The target is the addiction module toxin RelE from Mediterranea.

Target sequence: MDTLKIKWHKRAQVYFDSINTWYLHNLGEQAASHFSKDVLKTTELLSHFPMMGTVDAFYSKGKRIYYSFLIHPKYRIVYRFTKTTLYIVALRATAMKG

Starting binder sequence: MEELRRVVSELAEIFRANGGESQLSLLELSFAEVQANLSPEMLRQFALAVEHLGMSWKEDVEASGSSFSEAEIDEVLARIQRIADRITDLANQ

Co-folded model of the target and the binder:
Amino acid sequence: MDTLKIKWHKRAQVYFDSINTWYLHNLGEQAASHFSKDVLKTTELLSHFPMMGTVDAFYSKGKRIYYSFLIHPKYRIVYRFTKTTLYIVALRATAMKG
Amino acid sequence: MEELRRVVSELAEIFRANGGESQLSLLELSFAEVQANLSPEMLRQFALAVEHLGMSWKEDVEASGSSFSEAEIDEVLARIQRIADRITDLANQ
Repeated sequence: MDTLKIKWHKRAQVYFDSINTWYLHNLGEQAASHFSKDVLKTTELLSHFPMMGTVDAFYSKGKRIYYSFLIHPKYRIVYRFTKTTLYIVALRATAMKG
Repeated sequence: MEELRRVVSELAEIFRANGGESQLSLLELSFAEVQANLSPEMLRQFALAVEHLGMSWKEDVEASGSSFSEAEIDEVLARIQRIADRITDLANQ
């Protein structure tokens, strides 16, 4: 098995950046760094084990099948994958209010 | 590899004994990937995958209105964490 290349959709990257900025302004650099490292560790995990997520019914209403994976316990990564590439499509808050 | 197989067998038994059928299926798929491409990096990632399986099992148990007490859940999670730690140790050898 080959490790998948990771590609971020623009909207997912924008949302990741906005959460990171929120942590930085409200909780400081260490909190923001912890959040960003957790997200990156999760994408690295999925690049090795993309089958670990569950089918995301909301995103999978169309033609493609998307998966959801929990980042402890505040966020879910929504993704899809091919034989070579992991696509990060969205980042959703599960317990945080915007 | 032999130590890894023992550790994975123990984890499989934990899921089997505690209603973790979904987690057992994912464990088998992810272990197959480890066996196909064994390396320290793959083992470190596998240990993280095992930690995730524990949290996935806890989430399922809590959502089902289960008969598990908090203490019973914590005991199962502690057993799973020790297995993840053992896999991390193997990655560092």

Every structure and every effect described here comes from computational prediction, not from measurement.

## Mutant 1

We begin with three binder edits: Asn37→Asp, Glu41→Arg and Gln45→Met. Asn37, in a loop, hydrogen-bonds to the backbone of target Met1. On helix 3, Glu41 touches target His48 near the like-charged Glu44, while Gln45 contacts target Glu44, Leu45, His48 and Phe49 and hydrogen-bonds to the Leu45 backbone.

Introducing these edits sharply lowers predicted affinity, and no reliable pose emerges. Lost hydrogen bonds may contribute, but we cannot separate the edits. The starting design remains our reference, the best design so far.

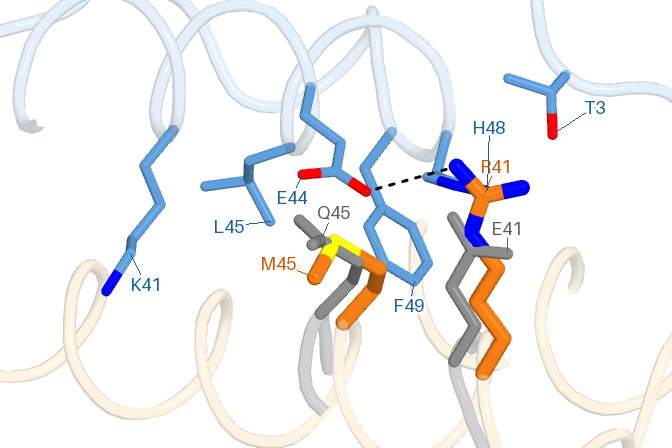
Gln45→Met and Glu41→Arg, with old side chains in gray, new ones in orange, and target Thr3, Lys41, Glu44, Leu45, His48 and Phe49 in blue. Dashes in these pictures mark polar contacts in a single prediction; some don't hold up in repeat predictions, and the text doesn't count them.

## Mutant 2

Next is Glu33→Tyr on binder helix 2, where the glutamate lies against target Met1, Phe49 and Met51.

For this mutant, predicted association is strongly disfavored relative to the reference. The binder cannot be placed with confidence; perhaps the rigid ring does not fit where the flexible glutamate does.

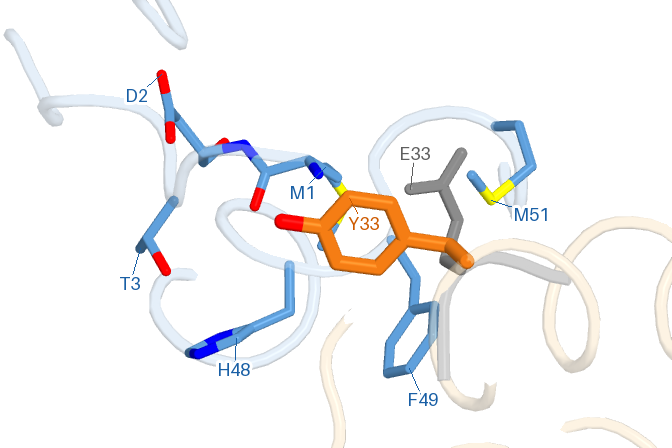
Glu33→Tyr laid onto the reference pose, with target Met1, Asp2, Thr3, His48, Phe49 and Met51.

## Mutant 3

Leu26→Val shortens a helix 2 side chain that only grazes target Met51 and Met52.

For this binder, the edit is predicted to be roughly binding-neutral, so we keep the reference. Val26 rests against target Met52. Elsewhere, binder Ala49 picks up target Met52 and binder Met55 reaches target His72, while binder Gln45 loses its hydrogen bond to the target backbone. The gains and the loss may cancel.

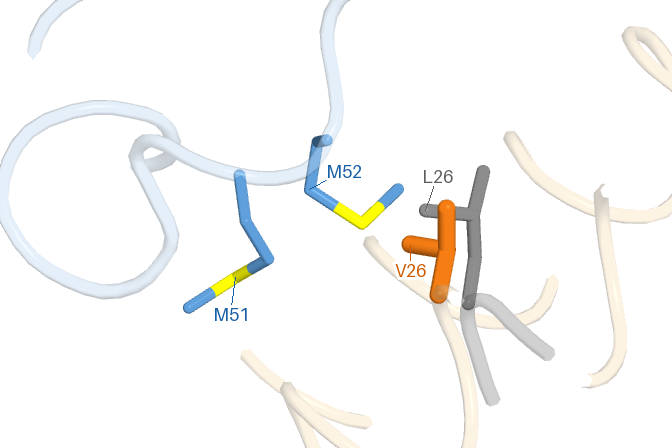
Leu26→Val beside target Met51 and Met52.

## Mutant 4

Ala36→Tyr puts a large ring on helix 2, at a position with no lasting target contact.

Predicted binding under this edit is severely impaired, and the pose becomes uncertain. The alanine has no steady contact to lose, so the contacts do not explain this result.

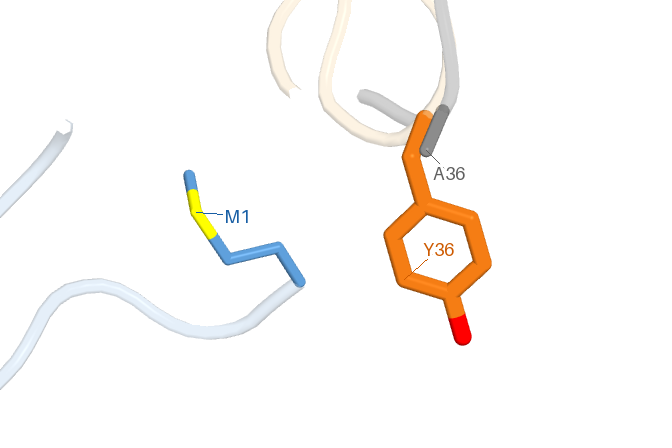
Ala36→Tyr overlaid on the reference pose, with target Met1.

## Mutant 5

Now three binder side chains grow: Ala36→Leu, Leu48→Phe and Leu53→Phe. Ala36 has no steady partner. On helix 3, Leu48 brushes target Leu45, and Leu53 sits against target Met52.

The modelled interaction with the target suffers badly, leaving no trustworthy pose. Added bulk could be responsible, and both larger residues at position 36 accompany a loss, but no single edit here can take the blame.

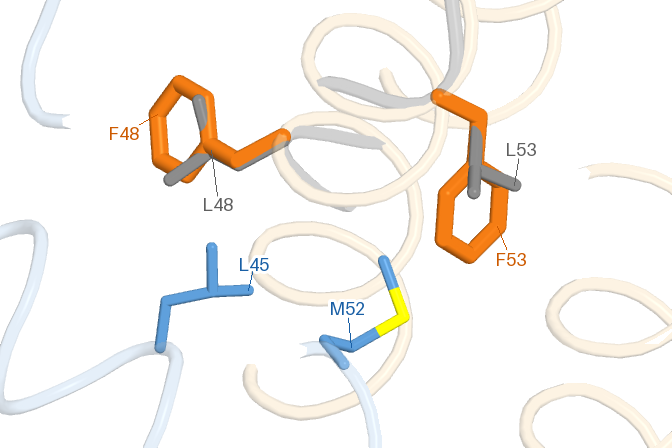
Leu48→Phe and Leu53→Phe laid onto the reference pose, with target Leu45 and Met52.

## Mutant 6

Here we have Leu29→Phe, Glu33→Asp and Gln45→Lys. On helix 2, Leu29 touches target Met51, and Glu33 touches target Met1, Phe49 and Met51. Binder Gln45 sits among target Glu44, Leu45, His48 and Phe49.

Introducing the three greatly lowers computed affinity, with no dependable pose. Aspartate keeps the charge but shortens the reach, and lysine brings a charge into a closely packed spot. Either could be costly, as could the new ring.

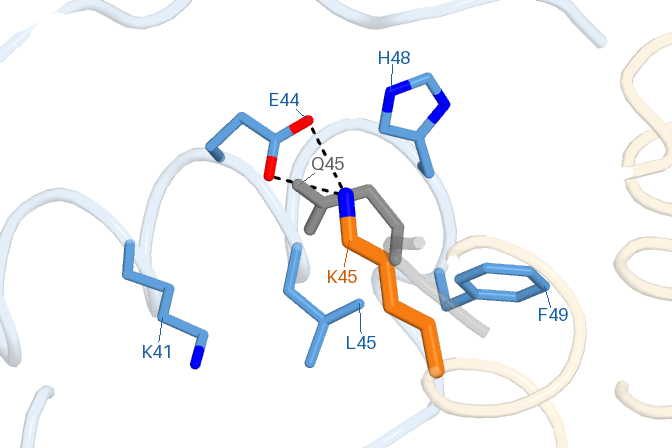
Gln45→Lys among target Lys41, Glu44, Leu45, His48 and Phe49.

## Mutant 7

Consider Ser30→Val, Leu48→Phe and His52→Gln. Ser30, on helix 2, touches target Phe49. On helix 3, Leu48 just reaches target Leu45, and His52 contacts target Met52 and Phe69.

For the binder carrying these edits, predicted association is favored over the reference, and this mutant becomes the new reference. Val30 meets both Phe49 and Met52 of the target, Phe48 lies against target Lys41 and Leu45, and Gln52 keeps only target Phe69. Binder Gln45 shifts its hydrogen bond to target Glu44, binder Ala49 gains target Met52, and binder Phe46 eases off target Phe49.

Fuller nonpolar packing is a plausible reason, though the edits share the credit. Notice that Leu48→Phe also appears in mutant 5, so that loss probably depends on its companions.

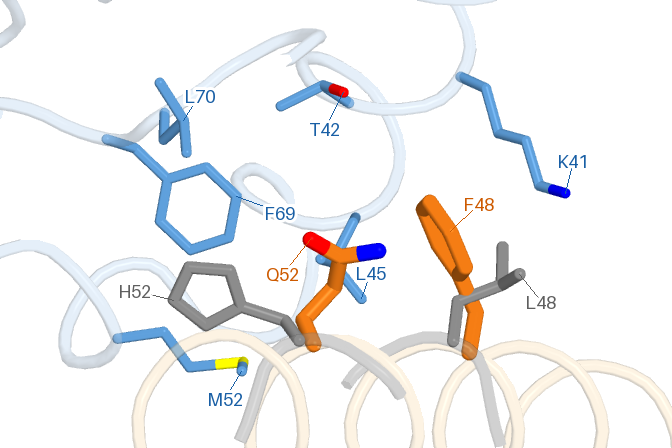
His52→Gln and Leu48→Phe with target Lys41, Thr42, Leu45, Met52, Phe69 and Leu70.

## Mutant 8

Ala49→Ile, Gln52→Ile and Leu53→Val all fall on helix 3. Ala49 nestles against target Phe49 and Met52, Gln52 against target Phe69, and Leu53 against target Met52.

Together, the edits are predicted to hinder binding severely, and no clear pose is found. All three new side chains branch next to the backbone, which helices tend to disfavor, and Ile49 may also crowd the target.

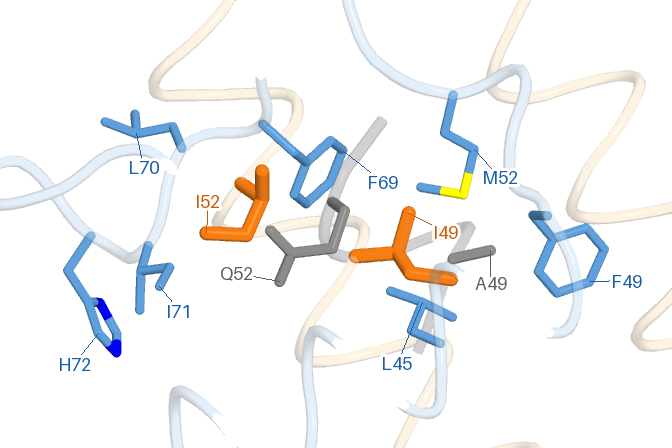
Ala49→Ile and Gln52→Ile with target Leu45, Phe49, Met52, Phe69, Leu70, Ile71 and His72.

## Mutant 9

Ala49→Lys changes only that small binder residue facing target Phe49 and Met52.

Modelled binding is heavily impaired, with no convincing placement of the binder. A long, charged side chain probably cannot fit against this nonpolar patch. Limited room would account for both this mutant and the previous one.

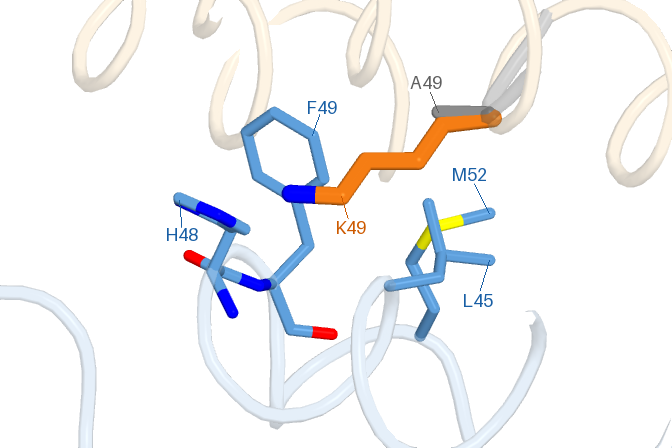
Ala49→Lys overlaid on the reference pose, with target Leu45, His48, Phe49 and Met52.

## Mutant 10

Staying on helix 3, we take Glu41→Leu, Phe46→Thr and Phe48→Ile. Glu41 sits near the negative charge of target Glu44, Phe46 skims target Phe49, and Phe48 covers target Lys41 and Leu45.

The predicted interaction suffers greatly, and the pose is unreliable. Losing two aromatic rings may outweigh any relief from charge repulsion.

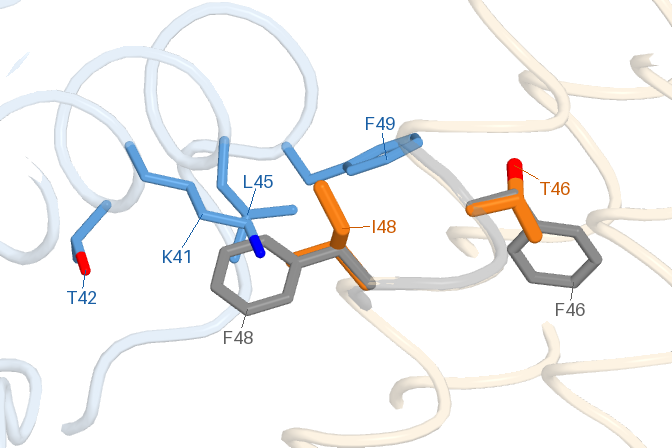
Phe48→Ile and Phe46→Thr laid onto the reference pose, with target Lys41, Thr42, Leu45 and Phe49.

## Mutant 11

Three binder glutamates change: Glu33→Leu, Glu41→Phe and Glu59→Asp. In this reference, Glu33 touches target Met1 and Phe49 and hydrogen-bonds to the Met1 backbone. Glu41 neighbors target Glu44, and Glu59, further along helix 3, grazes target Leu70.

Introducing these edits steeply lowers expected affinity, leaving no credible pose. Leucine cannot make the side-chain hydrogen bond of Glu33, a reasonable suspect because tyrosine and aspartate there also accompany large losses.

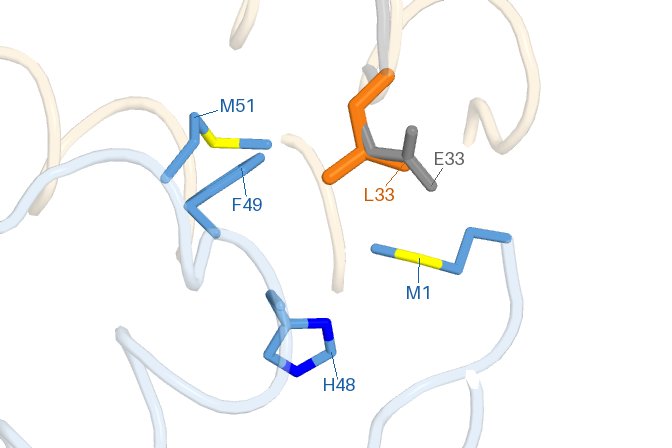
Glu33→Leu overlaid on the reference pose, with target Met1, His48, Phe49 and Met51.

## Mutant 12

Asn37→Trp replaces the binder loop residue that hydrogen-bonds to the backbone of target Met1.

With tryptophan here, computed association is strongly disfavored relative to the reference, and the binder's position is unresolved. The bulky ring probably cannot reproduce the small amide's fit against the start of the target chain.

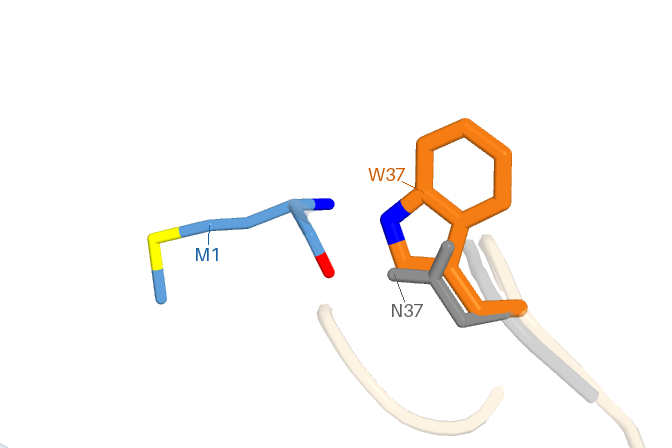
Asn37→Trp laid onto the reference pose, with target Met1.

## Mutant 13

Glu59→Leu removes a charge from helix 3, where the glutamate makes only glancing contact with target Leu70.

For this binder, the edit is predicted to help binding, and we carry it forward into the reference. Leu59 settles against target His72. A nonpolar side chain may suit that ring better, and it avoids the cost of drawing a charge away from water.

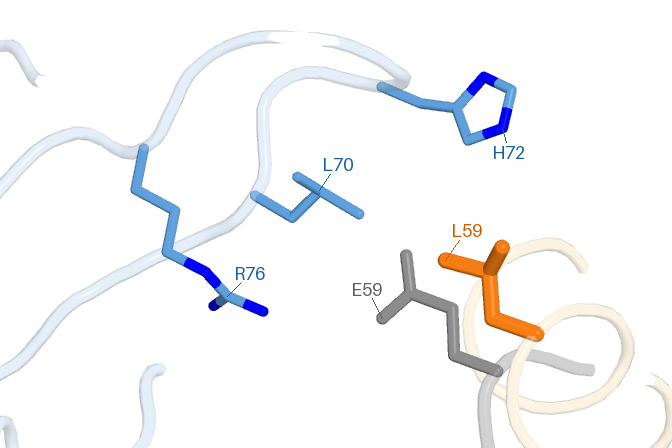
Glu59→Leu with target Leu70, His72 and Arg76.

## Mutant 14

Now take Leu26→Ile, Glu41→Tyr and Met55→Ile. Binder Leu26 currently touches target Met51, Glu41 still sits near target Glu44, and Met55, on helix 3, leans on target His72.

Predicted binding under these edits is improved, and all three enter the reference. Ile26 moves to target Met52, and Ile55 keeps target His72. Tyr41 both lies against and hydrogen-bonds to target Glu44 and His48.

Trading repulsion for hydrogen bonds is an attractive explanation. Arginine, leucine and phenylalanine at position 41 all appear in mutants that fare poorly, so the hydroxyl may matter, but none of these substitutions, tyrosine included, is tested alone.

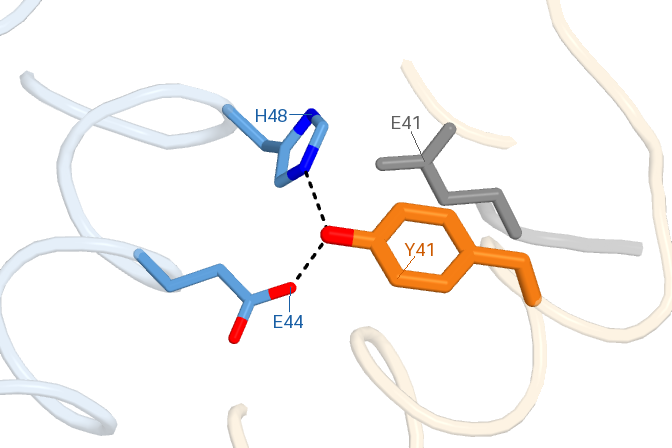
Glu41→Tyr with target Glu44 and His48.

## Mutant 15

This mutant combines Leu29→Glu, Pro40→Ala and Asp85→Asn. Binder Leu29 rests on target Met51, while Pro40 on helix 3 and Asp85 on helix 4 have no persistent target contact.

The modelled interaction is essentially unaffected, and the reference stands. Glu29 still touches target Met51, presumably through the carbon portion of its side chain, and the other two positions stay unengaged.

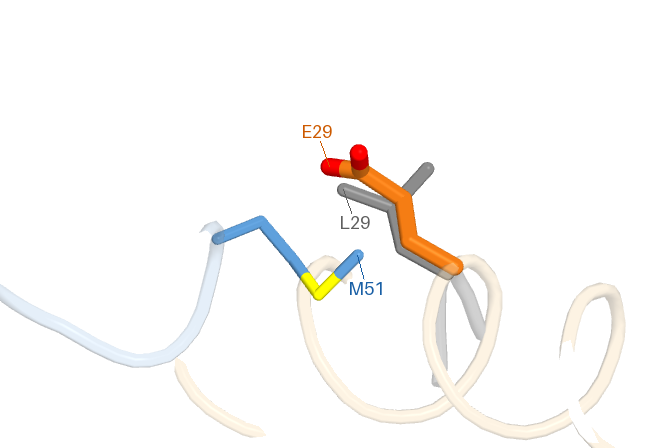
Leu29→Glu beside target Met51.

## Mutant 16

Phe48→Asn puts a small amide in place of the binder ring that spans target Lys41 and Leu45.

Introducing it lowers predicted affinity by a wide margin. Asn48 keeps target Leu45 but loses Lys41. This single edit shows that the position matters, probably because a broad ring can cover both the leucine and the lysine's hydrocarbon stem.

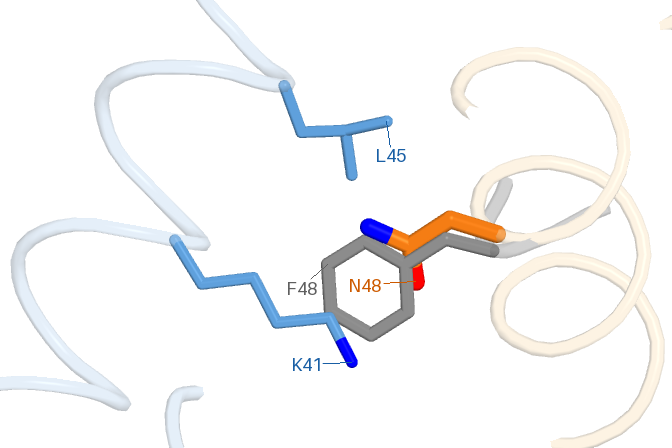
Phe48→Asn with target Lys41 and Leu45.

## Mutant 17

Phe46→Tyr, Phe48→Leu and Leu59→Gln all lie on helix 3. Phe46 lightly touches target Phe49, Phe48 spans target Lys41 and Leu45, and Leu59, in the present reference, only brushes target Leu70.

For this mutant, predicted association is strongly disfavored relative to the reference. Tyr46 remains marginal and Gln59 rests against target Leu70, while Leu48 holds target Lys41 but loses Leu45. Again a smaller residue at position 48 fails to bridge the pair, a likely contributor, although the other edits may also cost something.

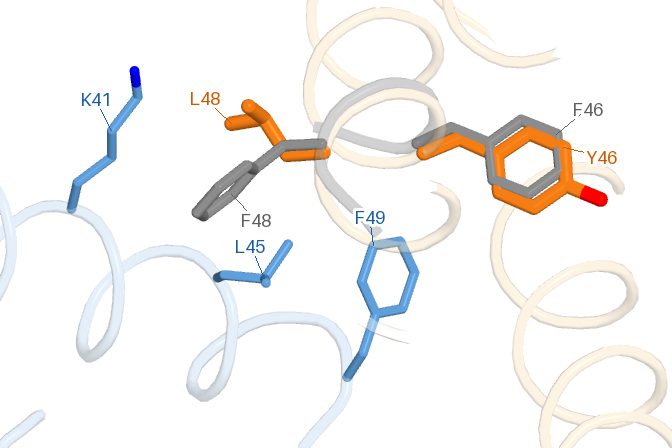
Phe48→Leu and Phe46→Tyr with target Lys41, Leu45 and Phe49.

## What the target asks of a binder

The best design overall is mutant 14, with a confidently modelled interface and far better predicted binding than the start. It carries Leu26→Ile, Ser30→Val, Glu41→Tyr, Leu48→Phe, His52→Gln, Met55→Ile and Glu59→Leu.

Final binder sequence: MEELRRVVSELAEIFRANGGESQLSILELVFAEVQANLSPYMLRQFAFAVEQLGISWKLDVEASGSSFSEAEIDEVLARIQRIADRITDLANQ

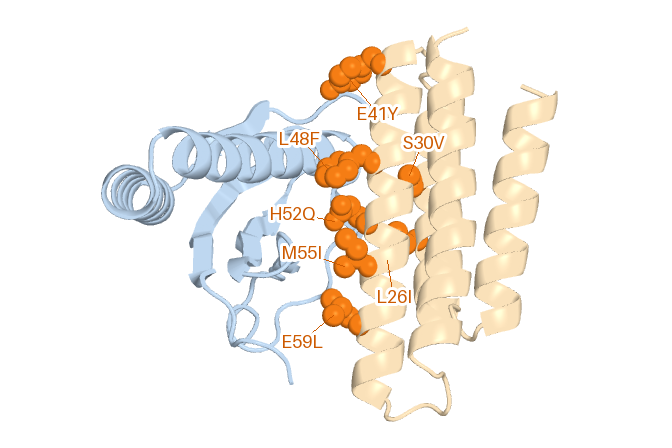
The whole final complex, with the target in pale blue, the binder in pale orange, and side chains that differ from the start as orange spheres.

The predictions favor a largely nonpolar face on helices 2 and 3. Binder Ile26, Leu29, Val30, Val34, Met42, Ala49 and Leu53 cover the target patch formed by Phe49, Met51 and Met52, with some latitude at binder positions 26 and 29. Alongside, they favor an aromatic ring at position 48 bridging target Lys41 and Leu45, and nonpolar side chains at 55 and 59 near target His72 and Leu70.

Among the binder's polar residues, they favor Glu33 and Asn37 by target Met1, Tyr41 hydrogen-bonding to target Glu44 and His48, Gln45 against that same pair and target Phe49, and Gln52 against target Phe69. Several of these preferences rest on grouped edits. The clearest things to avoid, each predicted from a single edit, are bulky rings at binder positions 33, 36 and 37, a small polar residue at 48, and a long, charged one at 49.